# Reading an antibody interface with a YCII-related protein

The starting design is an antibody Fv set against a bacterial YCII-related domain-containing protein. VH rests on a helical stretch of the target and extends CDR-H3 along a strand, while VL meets the neighbouring loops. Every structure and binding outcome here is a computer prediction, and none has been measured experimentally.

Target sequence: MPQYAVVAYDYTDAEALDRRLANREAHLAGVRALAQEGCFLSGGAILDDNGKMVGSSAHFQFADRQALEAWLEIEPYMTGRVWERVDIREVKLFDPST

Starting design: VH: QVQLVQSGAEVKKPGSSVKVSCKASGGSFSSHIISWVRQAPGQGLEWMGWILPYFNTPNYAQKFQGRVIITADESSNTAYMELNSLKSEDTAVYYCAKSQRRTRGGIIFLYDPALAIWGQGTMVTVSS VL: DIVLTQTPLSLPVSLGDQASISCRSSQSLQYSEDSNFLHWYLQKPGQSPKLLIYKASNRESGVPDRFSGSGSGTDFTLKISRVEAEDLGVYFCSQDGIGLYYTFGAGTKLELK

Predicted starting complex, target first:
């Protein structure tokens, strides 16, 4: 399956972190479901200099880019107004176990 | 250019059901939310729900919960909206519509849910 | 639900006039300095709605520059600098709430005096 690097940037309004925290359980539930299907490979929050969450960085694999974009349409951080912008690049990840 | 083409006008009796189709051509279908919006004669626009065809995941406006069924057939690039237990107040033009992805620099996904692309509309008349 | 209140509901004009239409939201639609999730549509008689302005101030491709959107938070304005015959019809504002549900203003009919 094609692999994708996803770098997401949160909104910068005063309530942005509150919305991230409010949607976090739904987001993690979705990510865990993707991991069980083999679609989520790695990732976590991007932190600013003070340790505040301001984005996300992750690696996924999907059948194609269309599948990743479909997932973004219903992803809780997209629909909950957490992620303002998402940068997507196809990648070949090194697997250290092989 | 993406186009949404809907099925033809229908005349229905109260208590029956109607199923309107919306076929996408000229672009991507399954990875975009398809919304359904209706407009009674001389009235404003009313959102009914949407579907994400790739995951076959619908979401319905509370007013229509239990009466509307939105489905999609990925193989034919077609979404469907079925409205049950029709009443005269369901007489309206029914539209399908979708958002358009806006990219900058080729790789950037900017979220914009504005309904950029609309079908031509399907008139459904409910009368005895 | 987020309620959008449009004023006026009817706007009689002469061709060449400047026109201004207001939309007020019951809740803030602003999520950054540049992200206000309020959209404008024009519906001409017998036609589907057409997107004019997305995210308060961005013109859709092919929309003439005589159309401009402005505002933030709860108060938004659509302006037409010189009304042409093709601009006549009903203008709707719209928002897409969290969870991608939509509401629309009642519409403003732009019509000849």
């Amino acid at each position: 399956m094609p692999q994708y690097a996803v770098v997401a940037y949160d909104y910068t309004d005063a309530e942005a972190l509150d919305r991230r925290l409010a949607n976090r359980e739904a987001h993690l539930a979705g990510v865990r479901a993707l991991a069980q299907e083999g679609c989520f490979l790695s990732g976590g929050a991007i932190l600013d200099d003070n340790g505040k969450m301001v984005g996300s960085s992750a690696h996924f694999q999907f059948a194609d880019r269309q599948a990743l974009e479909a997932w973004l349409e219903i992803e809780p951080y997209m629909t909950g107004r957490v992620w303002e912008r998402v940068d997507i690049r196809e990648v070949k990840l090194f697997d250290p176990s092989t | 250019q993406v186009q949404l083409v809907q099925s033809g006008a229908e005349v229905k009796k109260p208590g029956s059901s109607v199923k309107v189709s919306c076929k996408a051509s000229g672009g991507s279908f399954s990875s975009h939310i398809i919304s359904w919006v209706r407009q009674a004669p001389g009235q404003g626009l009313e959102w009914m729900g949407w579907i994400l065809p790739y995951f076959n995941t619908p979401n319905y406006a509370q007013k229509f919960q239990g009466r509307v069924i939105i489905t999609a057939d990925e193989s034919s690039n077609t979404a469907y909206m079925e409205l049950n237990s029709l009443k005269s107040e369901d007489t309206a033009v029914y539209y399908c519509a979708k958002s358009q992805r806006r990219t900058r620099g080729g790789i950037i996904f900017l979220y914009d849910p504005a309904l950029a692309i609309w079908g031509q509309g399907t008139m459904v008349t409910v009368s005895s | 639900d987020i309620v959008l209140t449009q004023t006026p509901l009817s706007l009689p004009v002469s061709l060449g006039d400047q026109a201004s239409i207001s939309c007020r939201s019951s809740q803030s639609l602003q999520y950054s300095e540049d992200s206000n999730f309020l959209h404008w549509y024009l519906q001409k008689p017998g036609q589907s709605p057409k997107l004019l302005i997305y995210k308060a101030s961005n013109r859709e491709s092919g929309v003439p520059d005589r159309f401009s959107g402005s505002g933030s938070g709860t108060d938004f304005t659509l302006k037409i600098s010189r009304v042409e015959a093709e601009d006549l019809g009903v203008y709707f504002c719209s928002q897409d709430g969290i969870g991608l549900y939509y509401t629309f203003g009642a519409g403003t009919k732009l019509e000849l005096k």

Binder residues are marked VH or VL and numbered sequentially along each chain, without an antibody numbering scheme. Each design is built on and compared with the best so far, called the baseline.

## VH and the target helix

Problem: What happens with asparagine in place of VH Ser28, in CDR-H1?

Solution: The prediction is about level, so the baseline stands. Serine only grazes target Gln66, whereas the longer asparagine lies against it and forms a hydrogen bond. VH Ser30 loses its own bond to that glutamine, suggesting a trade with little net gain.

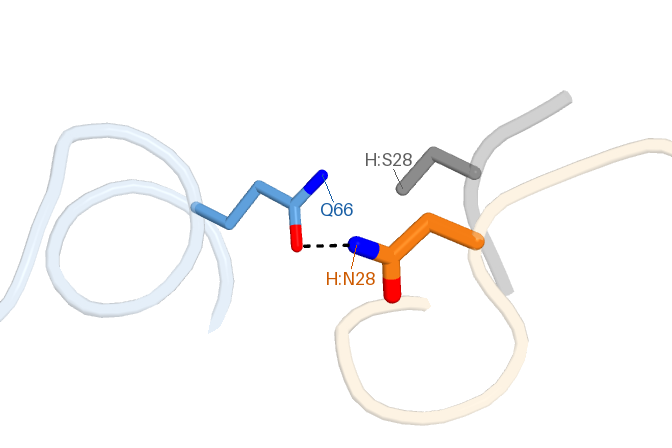
Asparagine (orange) in place of VH Ser28 (gray), with target Gln66 (blue). Each close-up shows one of several predicted models, with close polar atoms joined by dashes; some don't hold up in repeat predictions, and the text doesn't count them.

Problem: How does glycine in place of VH Ser30, also in CDR-H1, fare?

Solution: Predicted binding hardly moves. Removing the hydroxyl removes the hydrogen bond to target Gln66, which appears to be worth little, perhaps because water can satisfy the same groups.

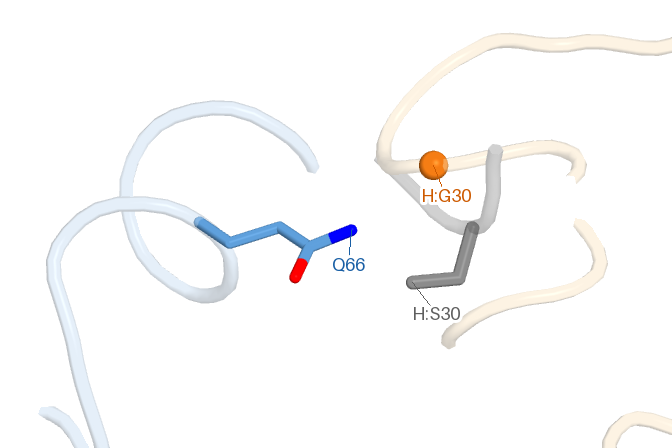
Glycine in place of VH Ser30, beside target Gln66.

Problem: What follows from valine in place of VH Phe55 in CDR-H2, together with alanine in place of VL Gly97 in CDR-L3?

Solution: This design is a poorer predicted binder. The phenylalanine ring covers target Ala70 and Trp71, while valine only brushes target Ile74. The new alanine finds no lasting contact. Lost hydrophobic packing is a plausible cause, but the two changes are not separated.

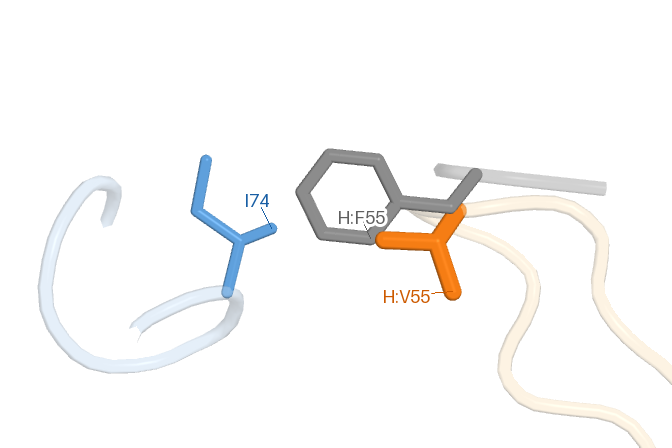
Valine in place of VH Phe55 near target Ile74, with the old binder laid onto the new pose.

Problem: What does histidine in place of VH Pro113, in CDR-H3, do?

Solution: It comes out ahead in the prediction and joins the baseline. Proline makes only glancing contact with target Arg81, whereas histidine hydrogen-bonds to target Glu73. Giving this carboxylate a donor, which proline lacks, probably outweighs losses elsewhere, including the backbone bond between VH Ile107 and target Ile88.

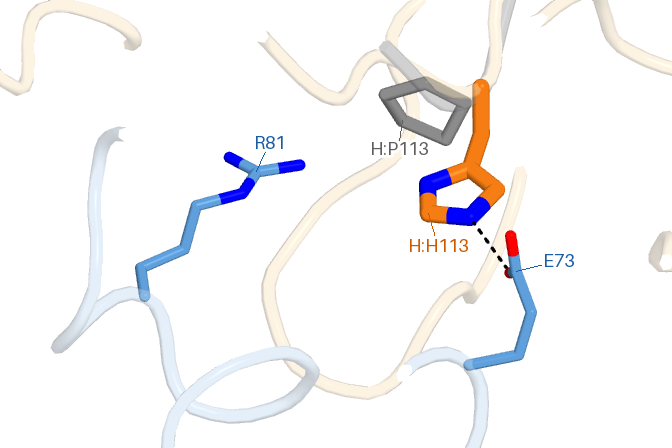
Histidine in place of VH Pro113, with target Glu73 and Arg81.

Problem: How does the design respond to aspartate in place of VH Ser30?

Solution: It roughly ties with the baseline in the prediction, and serine stays. Like glycine, aspartate gives up the hydrogen bond to target Gln66, again suggesting that this bond is dispensable.

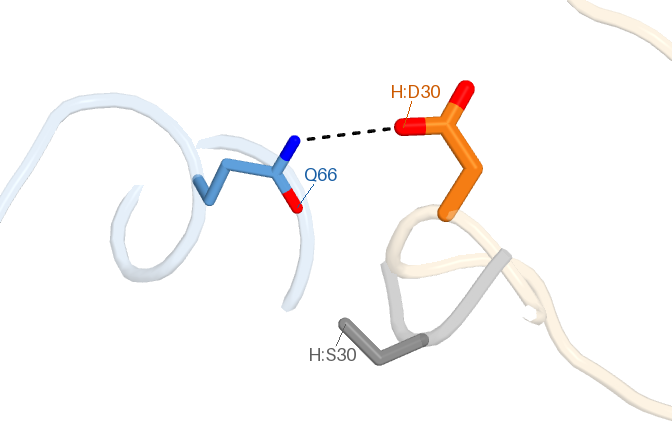
Aspartate in place of VH Ser30, beside target Gln66.

Problem: What comes of asparagine in place of VH Leu52 in CDR-H2, plus threonine in place of VL Ser35 in CDR-L1?

Solution: The pair comes out behind in the prediction. Leucine lies against target Glu73 and Ile74; asparagine keeps the latter contact and bonds to the backbone of target Ala70. Threonine loses serine's hydrogen bond to target Glu84. Either reduced nonpolar contact or an awkward fit of threonine's extra methyl could be responsible.

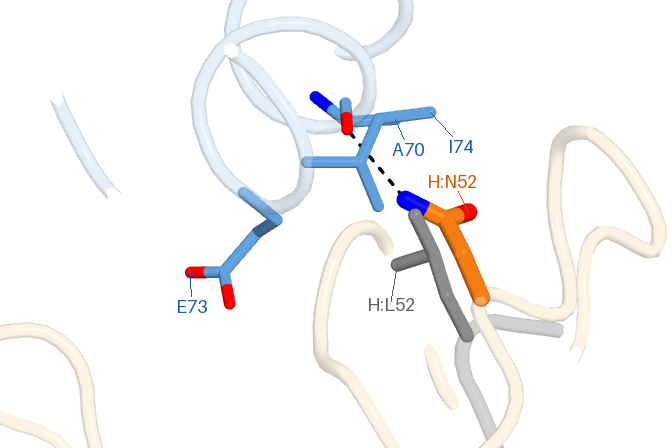
Asparagine in place of VH Leu52, with target Ala70, Glu73 and Ile74.

Problem: What is the effect of serine in place of VH Tyr54 in CDR-H2, with proline in place of VH Tyr111 in CDR-H3?

Solution: The result is a poorer predicted binder. Serine cannot reproduce the ring's packing against target Ala67 and Ala70. Proline keeps the contact with target Met78 but restricts the loop's backbone, so either change may carry the cost.

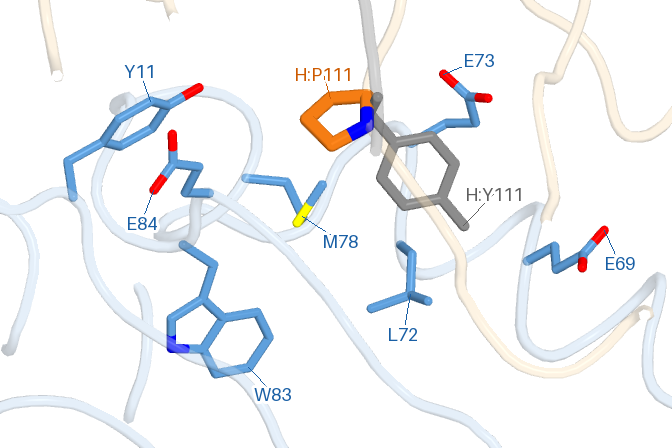
Proline in place of VH Tyr111, with target residues including Leu72, Glu73 and Met78.

## CDR-H3 and the helix's glutamates

Problem: How does histidine in place of VH Arg101 fare?

Solution: It falls behind in the prediction. Arginine forms salt bridges with target Glu69 and Glu73 and bonds to the former's backbone. Histidine, shorter and mostly neutral, only rests against target Glu69. Those lost interactions may matter when nothing replaces them.

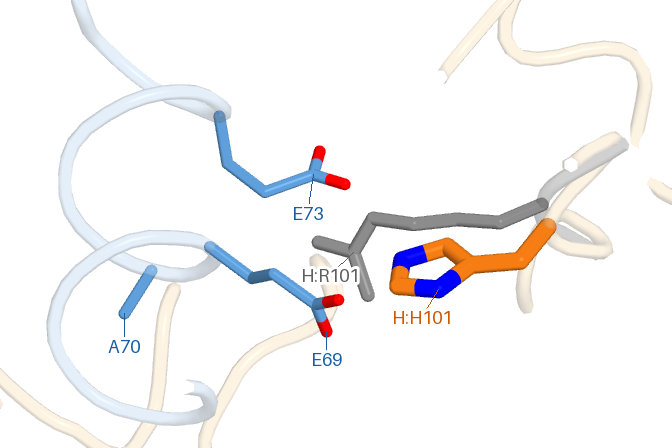
Histidine in place of VH Arg101, with target Glu69, Ala70 and Glu73.

Problem: What about aspartate in place of VH Arg101, combined with asparagine in place of VH Tyr111?

Solution: Predicted binding is about unchanged, and neither change is kept. Aspartate loses the salt bridges and brings like charge near target Glu69. However, VH Asn111 exchanges packing against target Met78 for a bond from its backbone to target Arg81, and the VH Ile33 backbone gains a bond to target Glu73. These may compensate, though the contacts do not fully explain the tie. Positive charge here is evidently not indispensable.

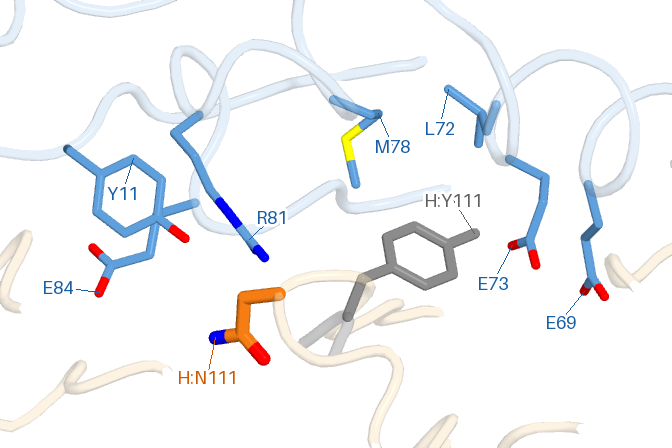
Asparagine in place of VH Tyr111, with target residues including Glu73, Met78 and Arg81.

## CDR-L1 and the target loops

Problem: What does glutamate in place of VL Tyr31 do?

Solution: The design comes out far behind in the prediction. Tyrosine lies against target Tyr11, Arg19 and Arg81, but glutamate retains only the first and forms no salt bridge with either arginine. Hydrogen bonds from VL to target Glu84 and Thr79 also disappear. The arginines seem to favor a flat ring over an opposite charge.

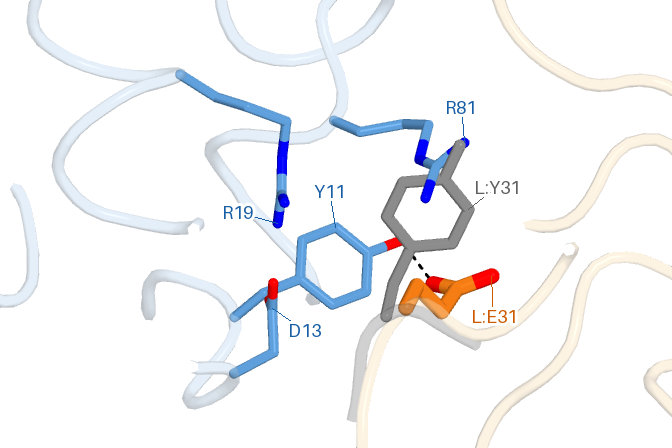
Glutamate in place of VL Tyr31, with target Tyr11, Asp13, Arg19 and Arg81.

Problem: How does phenylalanine in place of VL Tyr31 compare?

Solution: It is a comparable predicted binder, so tyrosine stays. Packing against target Tyr11, Arg19 and Arg81 survives, implying that the ring matters more than its hydroxyl.

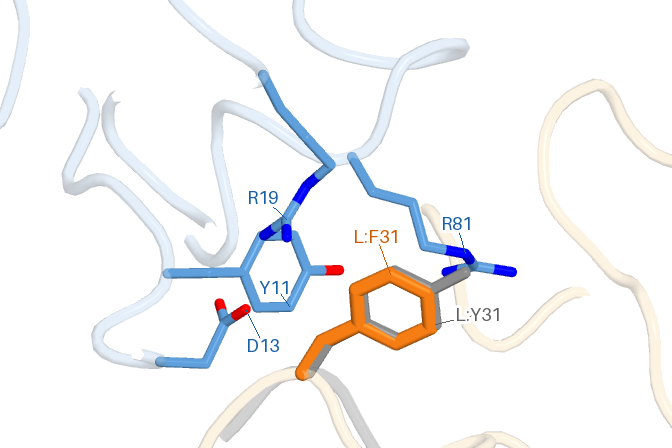
Phenylalanine in place of VL Tyr31, near target Tyr11, Arg19 and Arg81.

Problem: What happens with proline in place of VL Tyr31?

Solution: The prediction puts it behind. Proline still meets target Tyr11 but loses target Arg19 and Arg81, presumably because its small, nonaromatic ring cannot span the site.

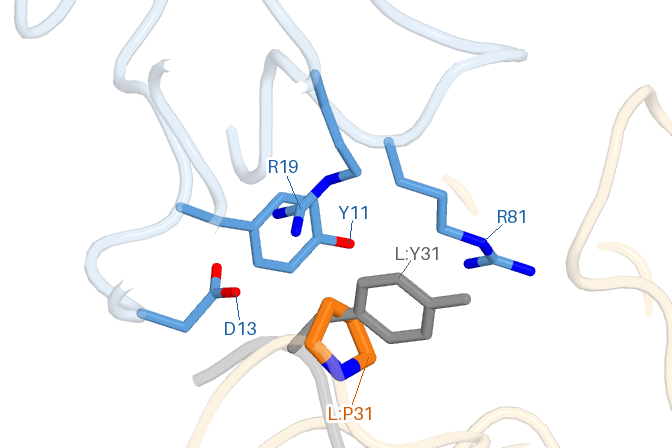
Proline in place of VL Tyr31, near target Tyr11, Arg19 and Arg81.

Problem: What follows from tryptophan in place of VL Phe37?

Solution: This makes a poorer predicted binder. Either ring contacts target Tyr11 and Arg81, but with tryptophan, VL Ser35 loses its hydrogen bond to target Glu84. The extra bulk may nudge that neighbour out of position.

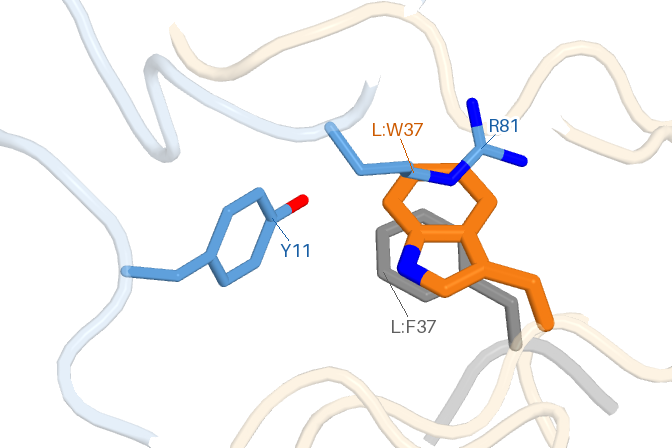
Tryptophan in place of VL Phe37, with target Tyr11 and Arg81.

## The target strand and the surrounding contacts

Problem: What comes of threonine in place of VH Ile107 in CDR-H3, together with alanine in place of VL Gly97?

Solution: The design is a better predicted binder, and both changes enter the baseline. Isoleucine presses against target Asp87, while threonine only skims the strand. The VL Ala97 backbone now hydrogen-bonds to target Arg81, which glycine scarcely reaches, although VL Gly99 loses its backbone bond to target Thr79. The new bond may help, as may a polar side chain beside a charged strand. Neither change is isolated, and the same alanine makes no such bond in its earlier pairing.

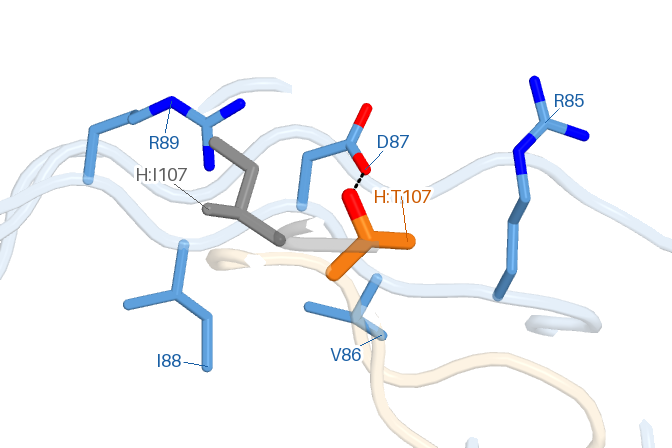
Threonine in place of VH Ile107, along target Arg85 to Arg89.

Problem: How does tryptophan in place of VL Tyr31 fare?

Solution: It comes out behind in the prediction. Tryptophan keeps target Tyr11 and Arg81 but loses target Arg19, and VL Ser32 stops hydrogen-bonding to target Thr12. Ring size and shape appear to matter as well as aromatic character.

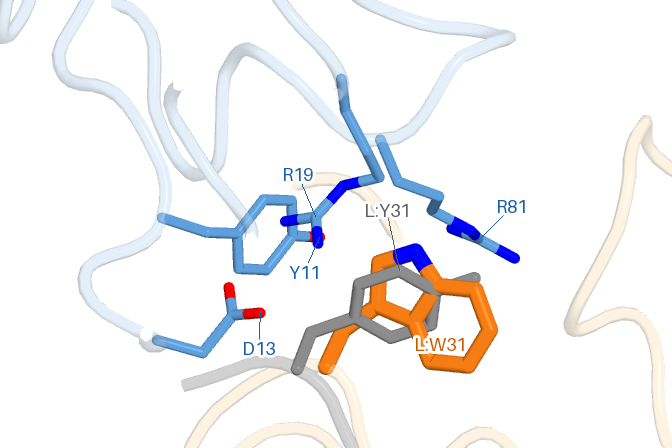
Tryptophan in place of VL Tyr31, near target Tyr11, Arg19 and Arg81.

Problem: What does isoleucine in place of VH Leu52 do?

Solution: The prediction shows little difference, and leucine remains. Leucine touches target Ala70, Glu73 and Ile74 in this baseline; its isomer keeps only the glutamate. VH Arg101 meanwhile regains its bond to the target Glu69 backbone, possibly offsetting the loss.

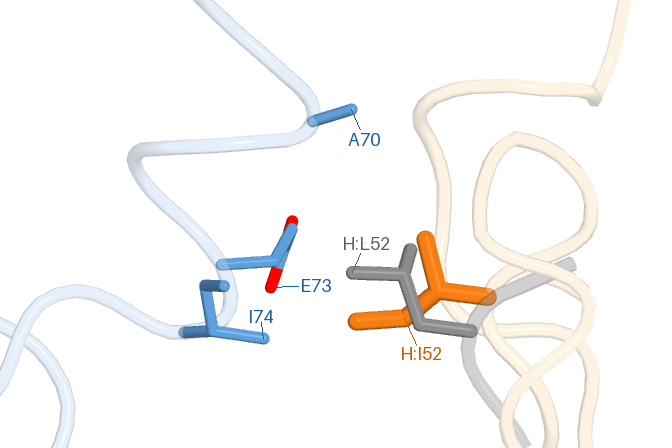
Isoleucine in place of VH Leu52, with target Ala70, Glu73 and Ile74.

Problem: What happens with asparagine in place of VH Tyr111 on its own?

Solution: The design draws level in the prediction and is not kept. Asparagine preserves contact with target Met78 and the backbone bond to target Arg81. It gives up packing against target Glu73 but bonds to the backbone of target Trp83, while VL Ser32 loses its bonds to target Thr12. Gains and losses seem to cancel.

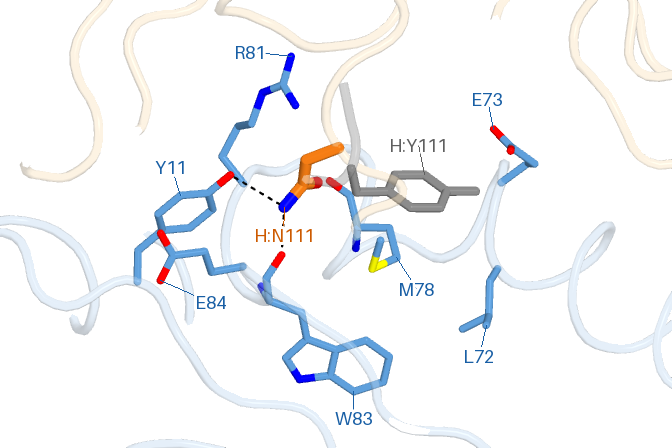
Asparagine in place of VH Tyr111, with target residues including Met78, Arg81 and Trp83.

Problem: What is the effect of proline in place of VL Ile98, in CDR-L3?

Solution: It comes out ahead in the prediction and is carried forward. Isoleucine has no persistent target contact in the baseline, and proline only grazes target Thr79, so contacts do not explain the gain. Proline may steady a useful loop shape.

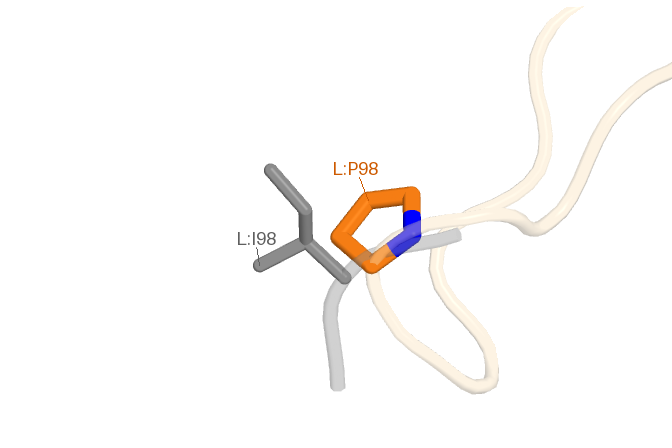
Proline in place of VL Ile98, with no target residue close enough to draw.

## The whole interface

The best design carries VH His113, VH Thr107, VL Ala97 and VL Pro98. It is a far better predicted binder than the starting design, and its interface is modelled with confidence.

Final design: VH: QVQLVQSGAEVKKPGSSVKVSCKASGGSFSSHIISWVRQAPGQGLEWMGWILPYFNTPNYAQKFQGRVIITADESSNTAYMELNSLKSEDTAVYYCAKSQRRTRGGTIFLYDHALAIWGQGTMVTVSS VL: DIVLTQTPLSLPVSLGDQASISCRSSQSLQYSEDSNFLHWYLQKPGQSPKLLIYKASNRESGVPDRFSGSGSGTDFTLKISRVEAEDLGVYFCSQDAPGLYYTFGAGTKLELK

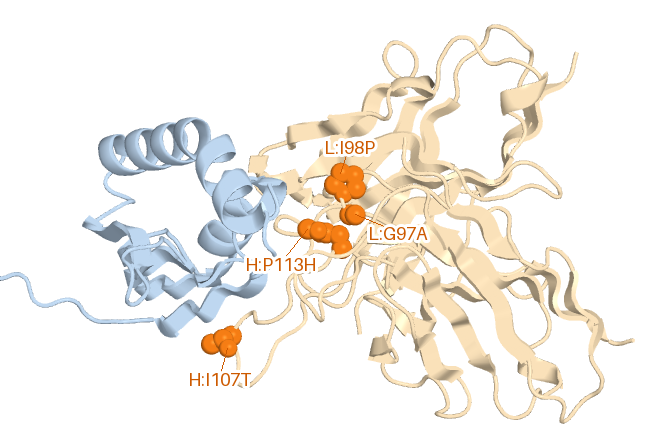
The final complex, with the target pale blue, the binder pale orange and side chains that differ from the start as orange spheres.

Around target Tyr11 and Arg81, the predictions favor single aromatic rings: tyrosine or phenylalanine at VL 31, which also reaches target Arg19, and phenylalanine at VL 37. Polar contacts surround them, with VL Asp96 and the VL Ala97 backbone engaging target Arg81, and VL Ser32 and Ser35 bonding to target Glu84.

Along the helix, they favor a hydrogen-bond donor for target Glu73, supplied by VH His113. VH Arg101 suits the glutamates, although a paired change does about as well without it. Large hydrophobic or aromatic side chains at VH 52, 54 and 55 look worth keeping, and VH Thr107 with VL Ala97 worth adopting, though this evidence comes from paired changes. Proline is favored at VL 98, while VH 28 and 30 tolerate the changes tried.

The predictions argue most strongly against glutamate at VL 31. They also disfavor proline there, tryptophan at VL 31 or 37, and histidine at VH 101.